Designing a nanobody against an archaeal DUF2283 protein

Our target was a DUF2283 domain-containing protein from Archaea, possibly a single domain of it. The site combined strands bearing both acidic and hydrophobic side chains, a neighbouring loop and a helix.

Target sequence: MNFSFDKIANALYIRFSNEKISNSDEIVEGIIIDYGKNDNILGVEILNYTERKLNLNDLVQMNSEELIPRLAQCL

Starting nanobody: QVQLQESGGGLVQAGGSLRLSCAVSGIFSRIRVLYWYRQAPGKQRELVAIIILDTIIFYADSAKGRFTISRDNTKNTVYLQMDNLKPEDTAVYYCNARENRDKYWGQGTQVTVSS

Co-folded model of the target and the binder:
């Protein structure tokens, strides 16, 4: 799992895989799931990151099945 | 093009159960994210549940422990099993799907829970 923060975009990118992104869905405002060719989840993009009051230490301990529901709650 | 049709609503006493269905026409296999929303009279529409790729599931706090979202890819249908219903669950329930930037809504099904 790889994390990168874009300070200019205020976006946190969480990558589970280096595979090329084939499709994306914005599941709720500002939370984007990236998919590969076979609809496998490659990563999550979190827009307006600093405004969401997320604890990064909690996020780094989660897999995709835990992480995505947690992020959907931050509506 | 995707079309959604809800069914299964009705009148039920508090503590009872209902199962809502959302039939999806069009190319169901391309729909990765499916939602249930509800709108009570005089209130804004609110999210109830999300299912992503059959396995990743989110519930709003009001639904946790009582409602179960599921997806049957052989019937092209999404379900909302609602147990231990309360009068505050009274609302029109909508299913919703997203494909890329496109949003698809059903017409809704009324759920009324009497005390």
């Amino acid at each position: 799992m790889n994390f990168s923060f874009d300070k200019i975009a205020n976006a946190l990118y969480i990558r589970f895989s280096n595979e090329k992104i084939s499709n994306s869905d914005e599941i709720v405002e500002g939370i984007i799931i990236d998919y590969g060719k076979n609809d496998n989840i490659l990563g999550v993009e979190i827009l307006n990151y600093t405004e969401r009051k997320l604890n990064l230490n909690d996020l780094v301990q989660m897999n995709s099945e835990e992480l995505i529901p947690r992020l959907a709650q931050c509506l | 093009q995707v079309q959604l049709q809800e069914s299964g609503g009705g009148l039920v006493q508090a503590g009872g159960s209902l199962r809502l269905s959302c039939a999806v026409s069009g190319i169901f296999s391309r729909i990765r994210v499916l939602y249930w929303y509800r709108q009570a009279p005089g209130k804004q529409r609110e999210l109830v549940a999300i299912i992503i790729l059959d396995t990743i599931i989110f519930y709003a706090d009001s639904a946790k422990g009582r409602f179960t979202i599921s997806r049957d890819n052989t019937k092209n249908t999404v379900y909302l099993q609602m147990d231990n219903l309360k009068p505050e669950d009274t609302a029109v329930y909508y299913c919703n799907a997203r494909e890329n930037r496109d949003k698809y809504w059903g017409q809704g099904t009324q759920v009324t829970v009497s005390s």

Residues are numbered sequentially along each chain, not by an antibody scheme. Every structure and outcome here came from computation, not from an experiment.

At the start, the binder's CDR1 placed R32 against target N23, D25, Y35 and D39. Binder V33, Y35 and I52 gathered around target I27. In CDR2, L53 met target Y35 and I41, while I56 and F58 lay against the helix. From CDR3, R98 and N100 hydrogen-bonded to target E26 and D25, respectively. Each trial made one or more replacements in the best design so far, which I'll call the baseline.

1. With N100G in CDR3, predicted affinity for the target stayed put. Binder N100 had hydrogen-bonded to target D25 through its backbone, and glycine kept that bond while adding a backbone-to-backbone bond with target E26. Elsewhere, binder L53 and R98 gained contacts and F58 lost touch with target A72. The asparagine side chain seemed dispensable, but the baseline was unchanged.

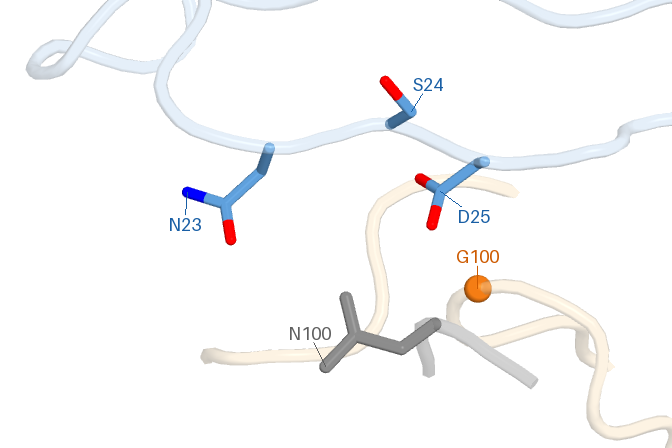
N100G near target N23, S24 and D25, with the old side chain in gray, the new in orange and target residues in blue. In every panel, a dashed line is a polar contact in that particular model; the text counts only contacts that most of the models share.

2. Following R32L in CDR1, the binder was predicted to hold the target far less tightly. Arginine had rested against target N23 and Y35 and formed salt bridges with D25 and D39. With leucine, the binder could not be placed reliably. A short, oily side chain presumably had little to offer these acids, and R32 stayed.

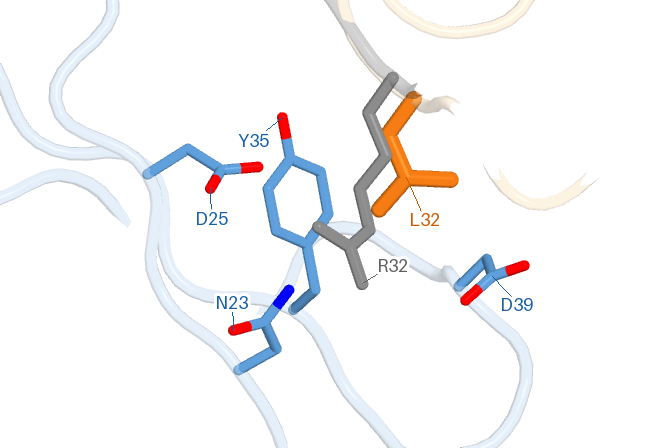
R32L beside target N23, D25, Y35 and D39.

3. Against the baseline, F58S in CDR2 likely won on predicted binding. The phenyl ring had leaned on target A72 and Q73, whereas serine sat against P69 and hydrogen-bonded to its backbone. This part of the helix may have suited a small polar group that could approach the main chain. F58S was carried forward.

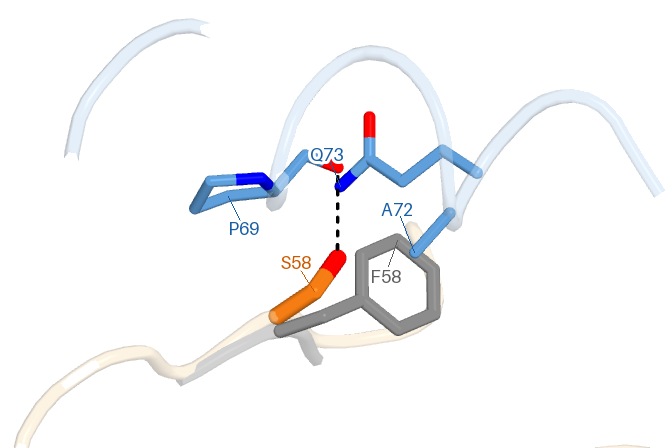
F58S beside target P69, A72 and Q73.

4. With L53H/S58T, both in CDR2, predicted affinity decreased. Histidine kept leucine's contacts with target Y35 and I41 and added a hydrogen bond to the backbone of D39. Threonine touched target P69 and A72 but lacked serine's hydrogen bond. Either that loss or a more polar residue at binder position 53 could have been responsible, and neither replacement was kept.

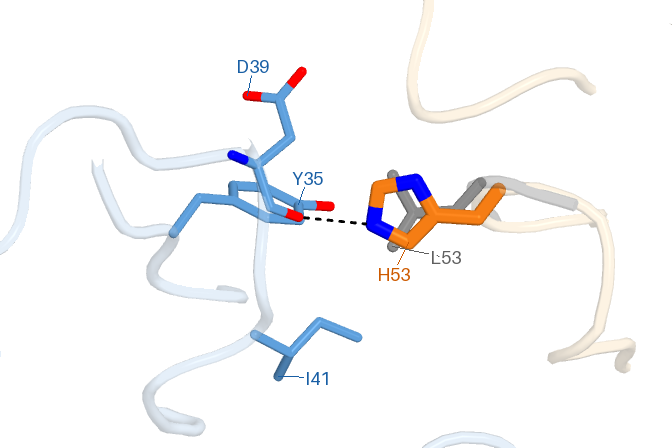
L53H beside target Y35, D39 and I41.

5. Following R32E/I57P, the binder was expected to bind far less tightly, and no dependable arrangement of the complex emerged. Glutamate put a negative charge where arginine had paired with target D25 and D39. Binder I57 had only grazed target P69, though proline might have distorted CDR2. Charge repulsion was a plausible cause, but the effects could not be separated, and the pair was dropped.

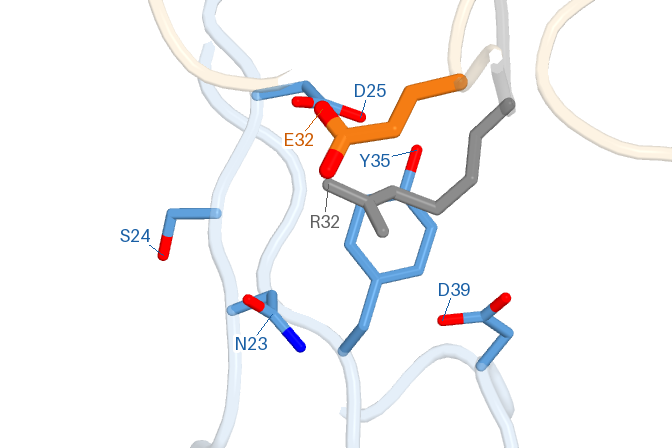
R32E, laid onto the earlier design's pose, with target N23, S24, D25, Y35 and D39.

6. Against the baseline, R32M/I52G likely lost on predicted binding, and by a wide margin. Methionine had no charge for the salt bridges, and glycine removed the CDR2 side chain that had nestled against target I27 and I33. The binder's position became uncertain. Either replacement might have been enough to do this, and the baseline stood.

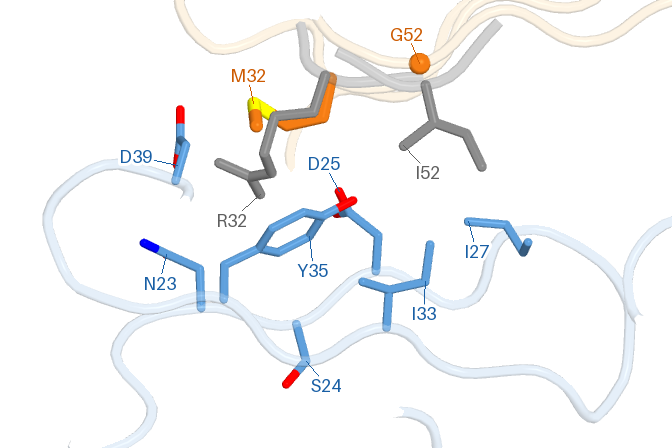
R32M/I52G, laid onto the earlier design's pose, with target residues including D25, I27, I33, Y35 and D39.

7. With R98Y in CDR3, predicted affinity fell sharply. Arginine had hydrogen-bonded to the backbone of target E26, while tyrosine lay against D25 without that bond. Arginine's reach, and perhaps its positive charge beside an acidic strand, seemed hard for a rigid ring to imitate. R98 remained.

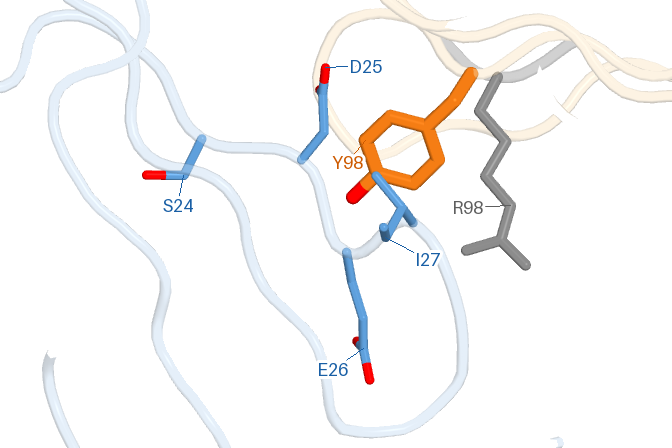
R98Y beside target S24, D25, E26 and I27.

8. Following I52T, the binder was predicted to bind much more weakly. Isoleucine had made hydrophobic contact with target I27 and I33, and the threonine variant had no trustworthy placement. Threonine branches like isoleucine but is smaller and polar, which suggested that this patch needed well-fitted nonpolar bulk. The replacement was discarded.

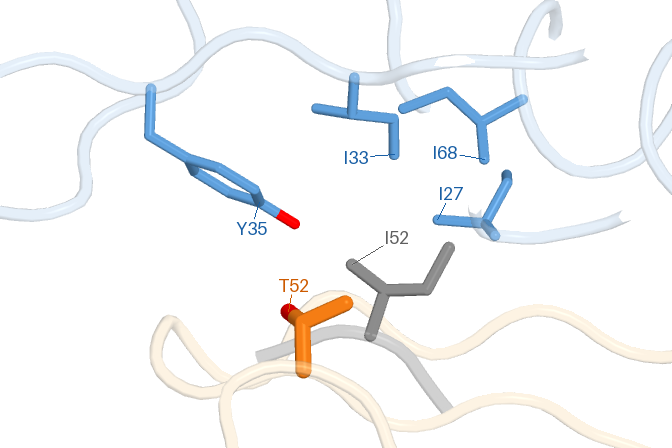
I52T beside target I27, I33, Y35 and I68.

9. Against the baseline, I57S in CDR2 likely tied on predicted binding. Both side chains merely brushed target P69, although neighbouring binder I56 lost contact with target E65. Position 57 appeared to contribute little to the interface, and the baseline kept its isoleucine.

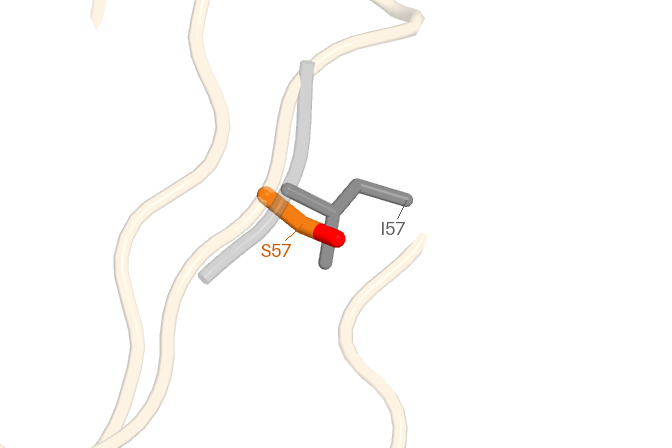
I57S, with no target residue close enough to be drawn.

10. With L53R, predicted affinity went down. Arginine reached target D39 and hydrogen-bonded to its backbone, but gave up leucine's contacts with target Y35 and I41. You might expect a positive charge to help near an aspartate, yet covering those hydrophobic side chains was apparently worth more. L53 stayed.

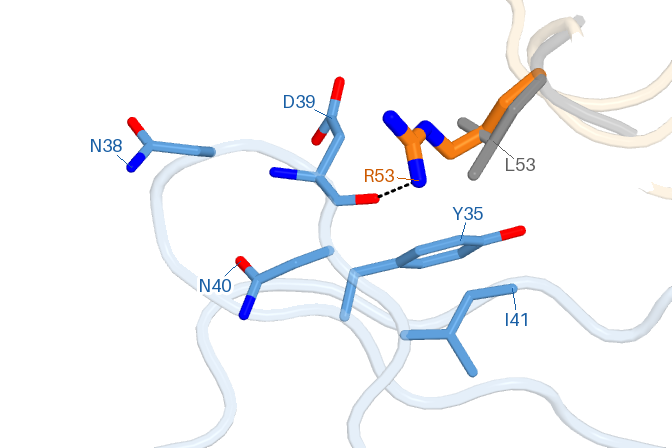
L53R beside target Y35, N38, D39, N40 and I41.

11. Following V33T/E99N, the binder was predicted to grip the target more tightly. In CDR1, valine had pressed against target D25 and I27, while threonine only skimmed those residues and target Y35. In CDR3, neither E99 nor N99 made a lasting contact, so the contacts did not explain the gain. Removing a negative charge near an acidic surface may have helped, but neither replacement was tried alone. Both joined F58S in the baseline.

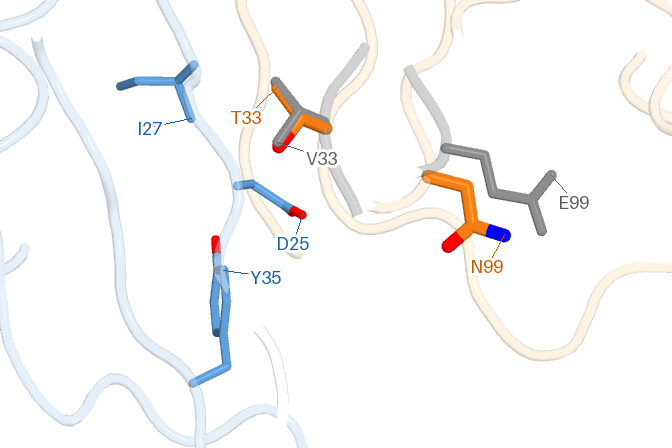
V33T/E99N with target D25, I27 and Y35.

12. Against the new baseline, I52L likely lost on predicted binding. Leucine still met target I27 but no longer reached I33. Because leucine and isoleucine are isomers that differ in their branching, this suggested that shape mattered here as well as hydrophobicity. I52 was retained.

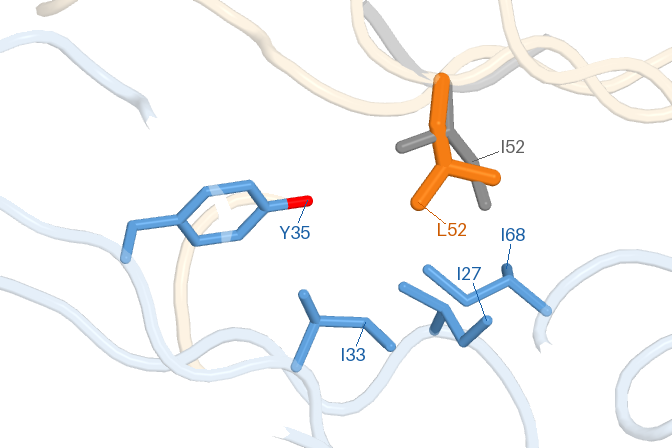
I52L beside target I27, I33, Y35 and I68.

13. With I56F in CDR2, computed affinity decreased. Phenylalanine preserved isoleucine's contacts with target I68 and P69 and extended to I41 and E65. Those contacts gave no clear reason for the setback, though the larger ring may have fitted awkwardly. The baseline kept I56.

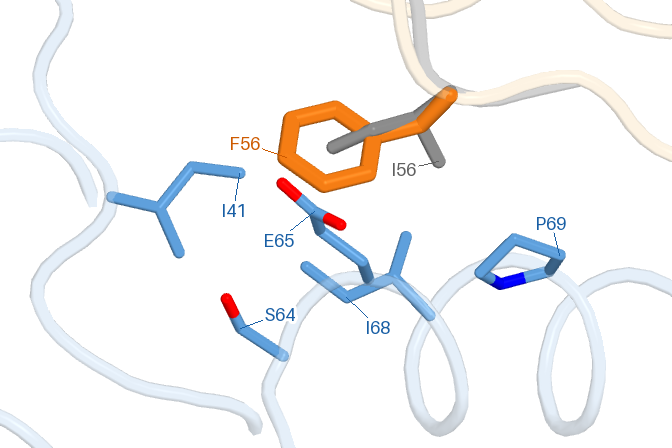
I56F beside target I41, S64, E65, I68 and P69.

14. Following R32Y, the binder was expected to bind less tightly. Tyrosine still lay against target N23, Y35 and D39 and hydrogen-bonded to N23 and D39, but the salt bridges were gone. Target D25 also gained a hydrogen bond with binder T33 and lost the one with binder N100. Neutral hydrogen bonds seemed only a partial substitute for charge pairing, and R32 stayed.

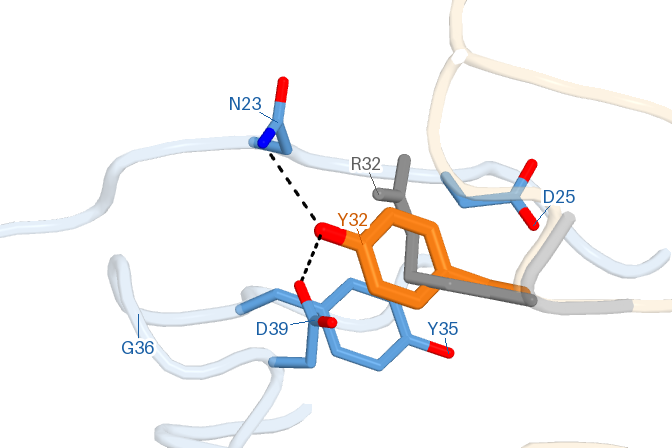
R32Y beside target N23, D25, Y35, G36 and D39.

15. Against the baseline, I57T likely tied on modelled binding. Threonine, like isoleucine, made only glancing contact with target P69, while binder K64 came to rest against target Q73. As with serine, the position tolerated a polar side chain without evident benefit, and the baseline did not change.

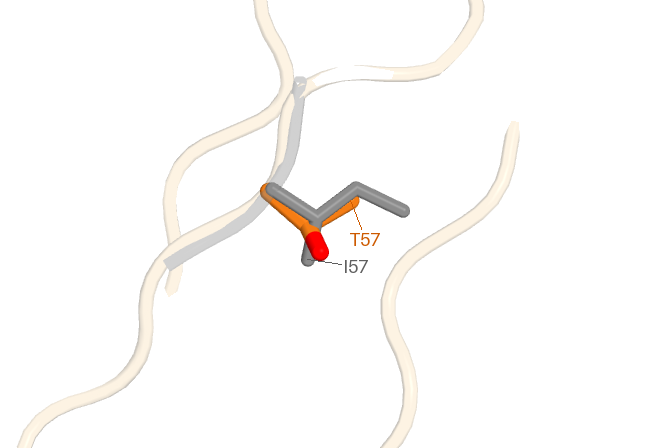
I57T, with no target residue near enough to be shown.

16. With R32K, predicted affinity declined. Lysine kept the positive charge, the contact with target Y35 and the salt bridge to D39, but lost target N23 and the bridge to D25. So charge alone appeared insufficient. Arginine's broad guanidinium group probably spanned these aspartates in a way that lysine's amine could not, and R32 was kept.

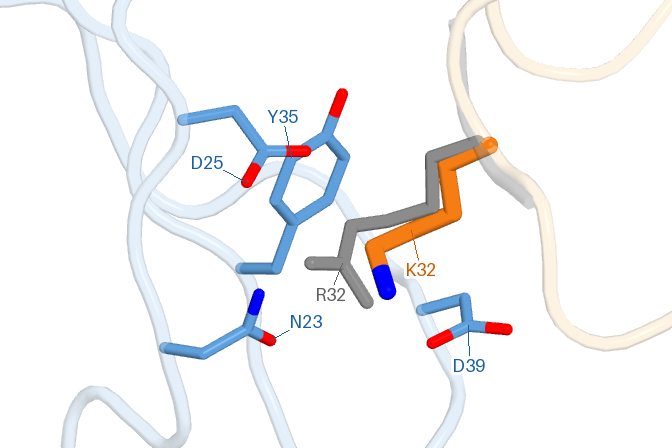
R32K beside target N23, D25, Y35 and D39.

17. Following Y35T in its own CDR1, the binder was predicted to bind more tightly. Tyrosine had touched target I27 and hydrogen-bonded to its backbone, whereas threonine made no persistent contact. The gains appeared elsewhere: binder I50 and R98 settled against target I27, and binder S58 hydrogen-bonded to target Q73. Removing the ring may have let the surfaces fit together better. Y35T entered the baseline.

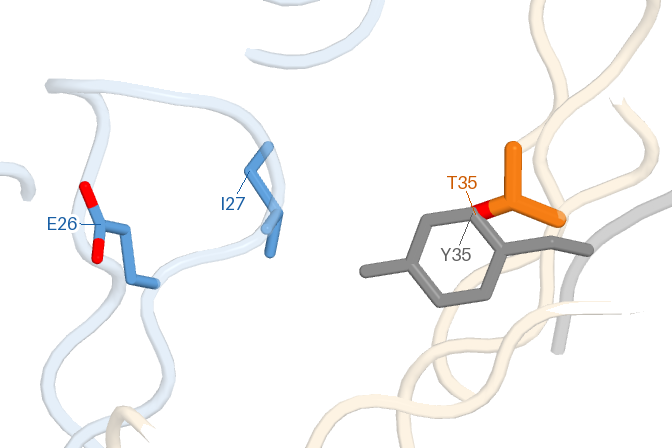
Binder Y35T beside target E26 and I27.

18. Against that baseline, S58F likely lost on predicted binding. The restored phenylalanine met target A72 and Q73 but forfeited serine's hydrogen bonds to Q73 and the P69 backbone. Binder I50 also lost contact with target I27, binder R98 lost target V28, and the backbone of binder Y59 no longer bonded to target Q73. The ring may have shifted how the whole binder sat, and S58 stayed.

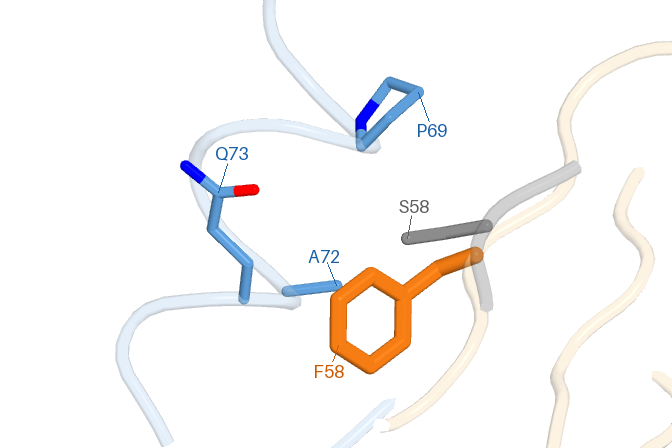
S58F beside target P69, A72 and Q73.

The best design overall was therefore the one from trial 17, carrying V33T/Y35T/F58S/E99N. Its predicted binding was far better than that of the starting nanobody, and its interface was modelled with confidence.

Final sequence: QVQLQESGGGLVQAGGSLRLSCAVSGIFSRIRTLTWYRQAPGKQRELVAIIILDTIISYADSAKGRFTISRDNTKNTVYLQMDNLKPEDTAVYYCNARNNRDKYWGQGTQVTVSS

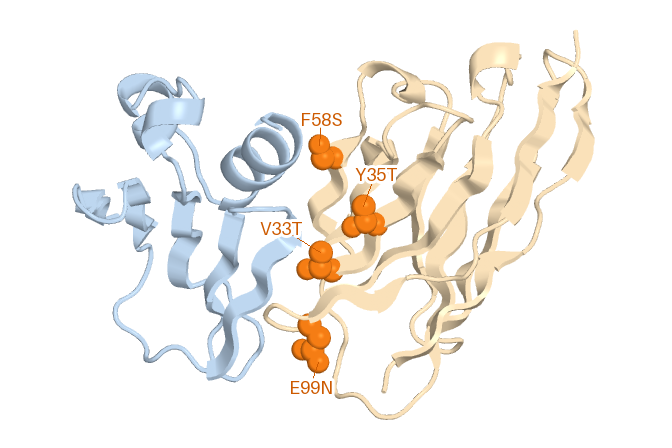
The whole final complex, with the target in pale blue, the binder in pale orange and the side chains that differ from the start as orange spheres.

So what did this target want from a binder? Along its acidic surface, the predictions favored arginine. Binder R32 bridged target D25 and D39, and in the final design binder R30 also paired with D39. Binder R98 hydrogen-bonded to the backbone of target E26 and I27, while binder position 100 engaged the same strand through its own backbone and tolerated glycine.

Over the hydrophobic surface, the predictions favored well-fitted aliphatic side chains: binder I52 on target I27 and I33, binder L53 on target Y35 and I41, and binder I56 on target I68 and P69. Around these, they favored small polar residues, with serine at binder position 58 bonding to the helix and threonine at binder position 35 apparently making room. V33T/E99N was favored as a pair, and binder position 57 accepted serine or threonine without gain.

The predictions argued against replacing binder R32, even with lysine, or exchanging R98 for tyrosine. They also disfavored shrinking or reshaping I52, trading the hydrophobic contacts of L53 for a charge, and placing the bulky aromatic rings examined here at binder positions 35, 56 and 58.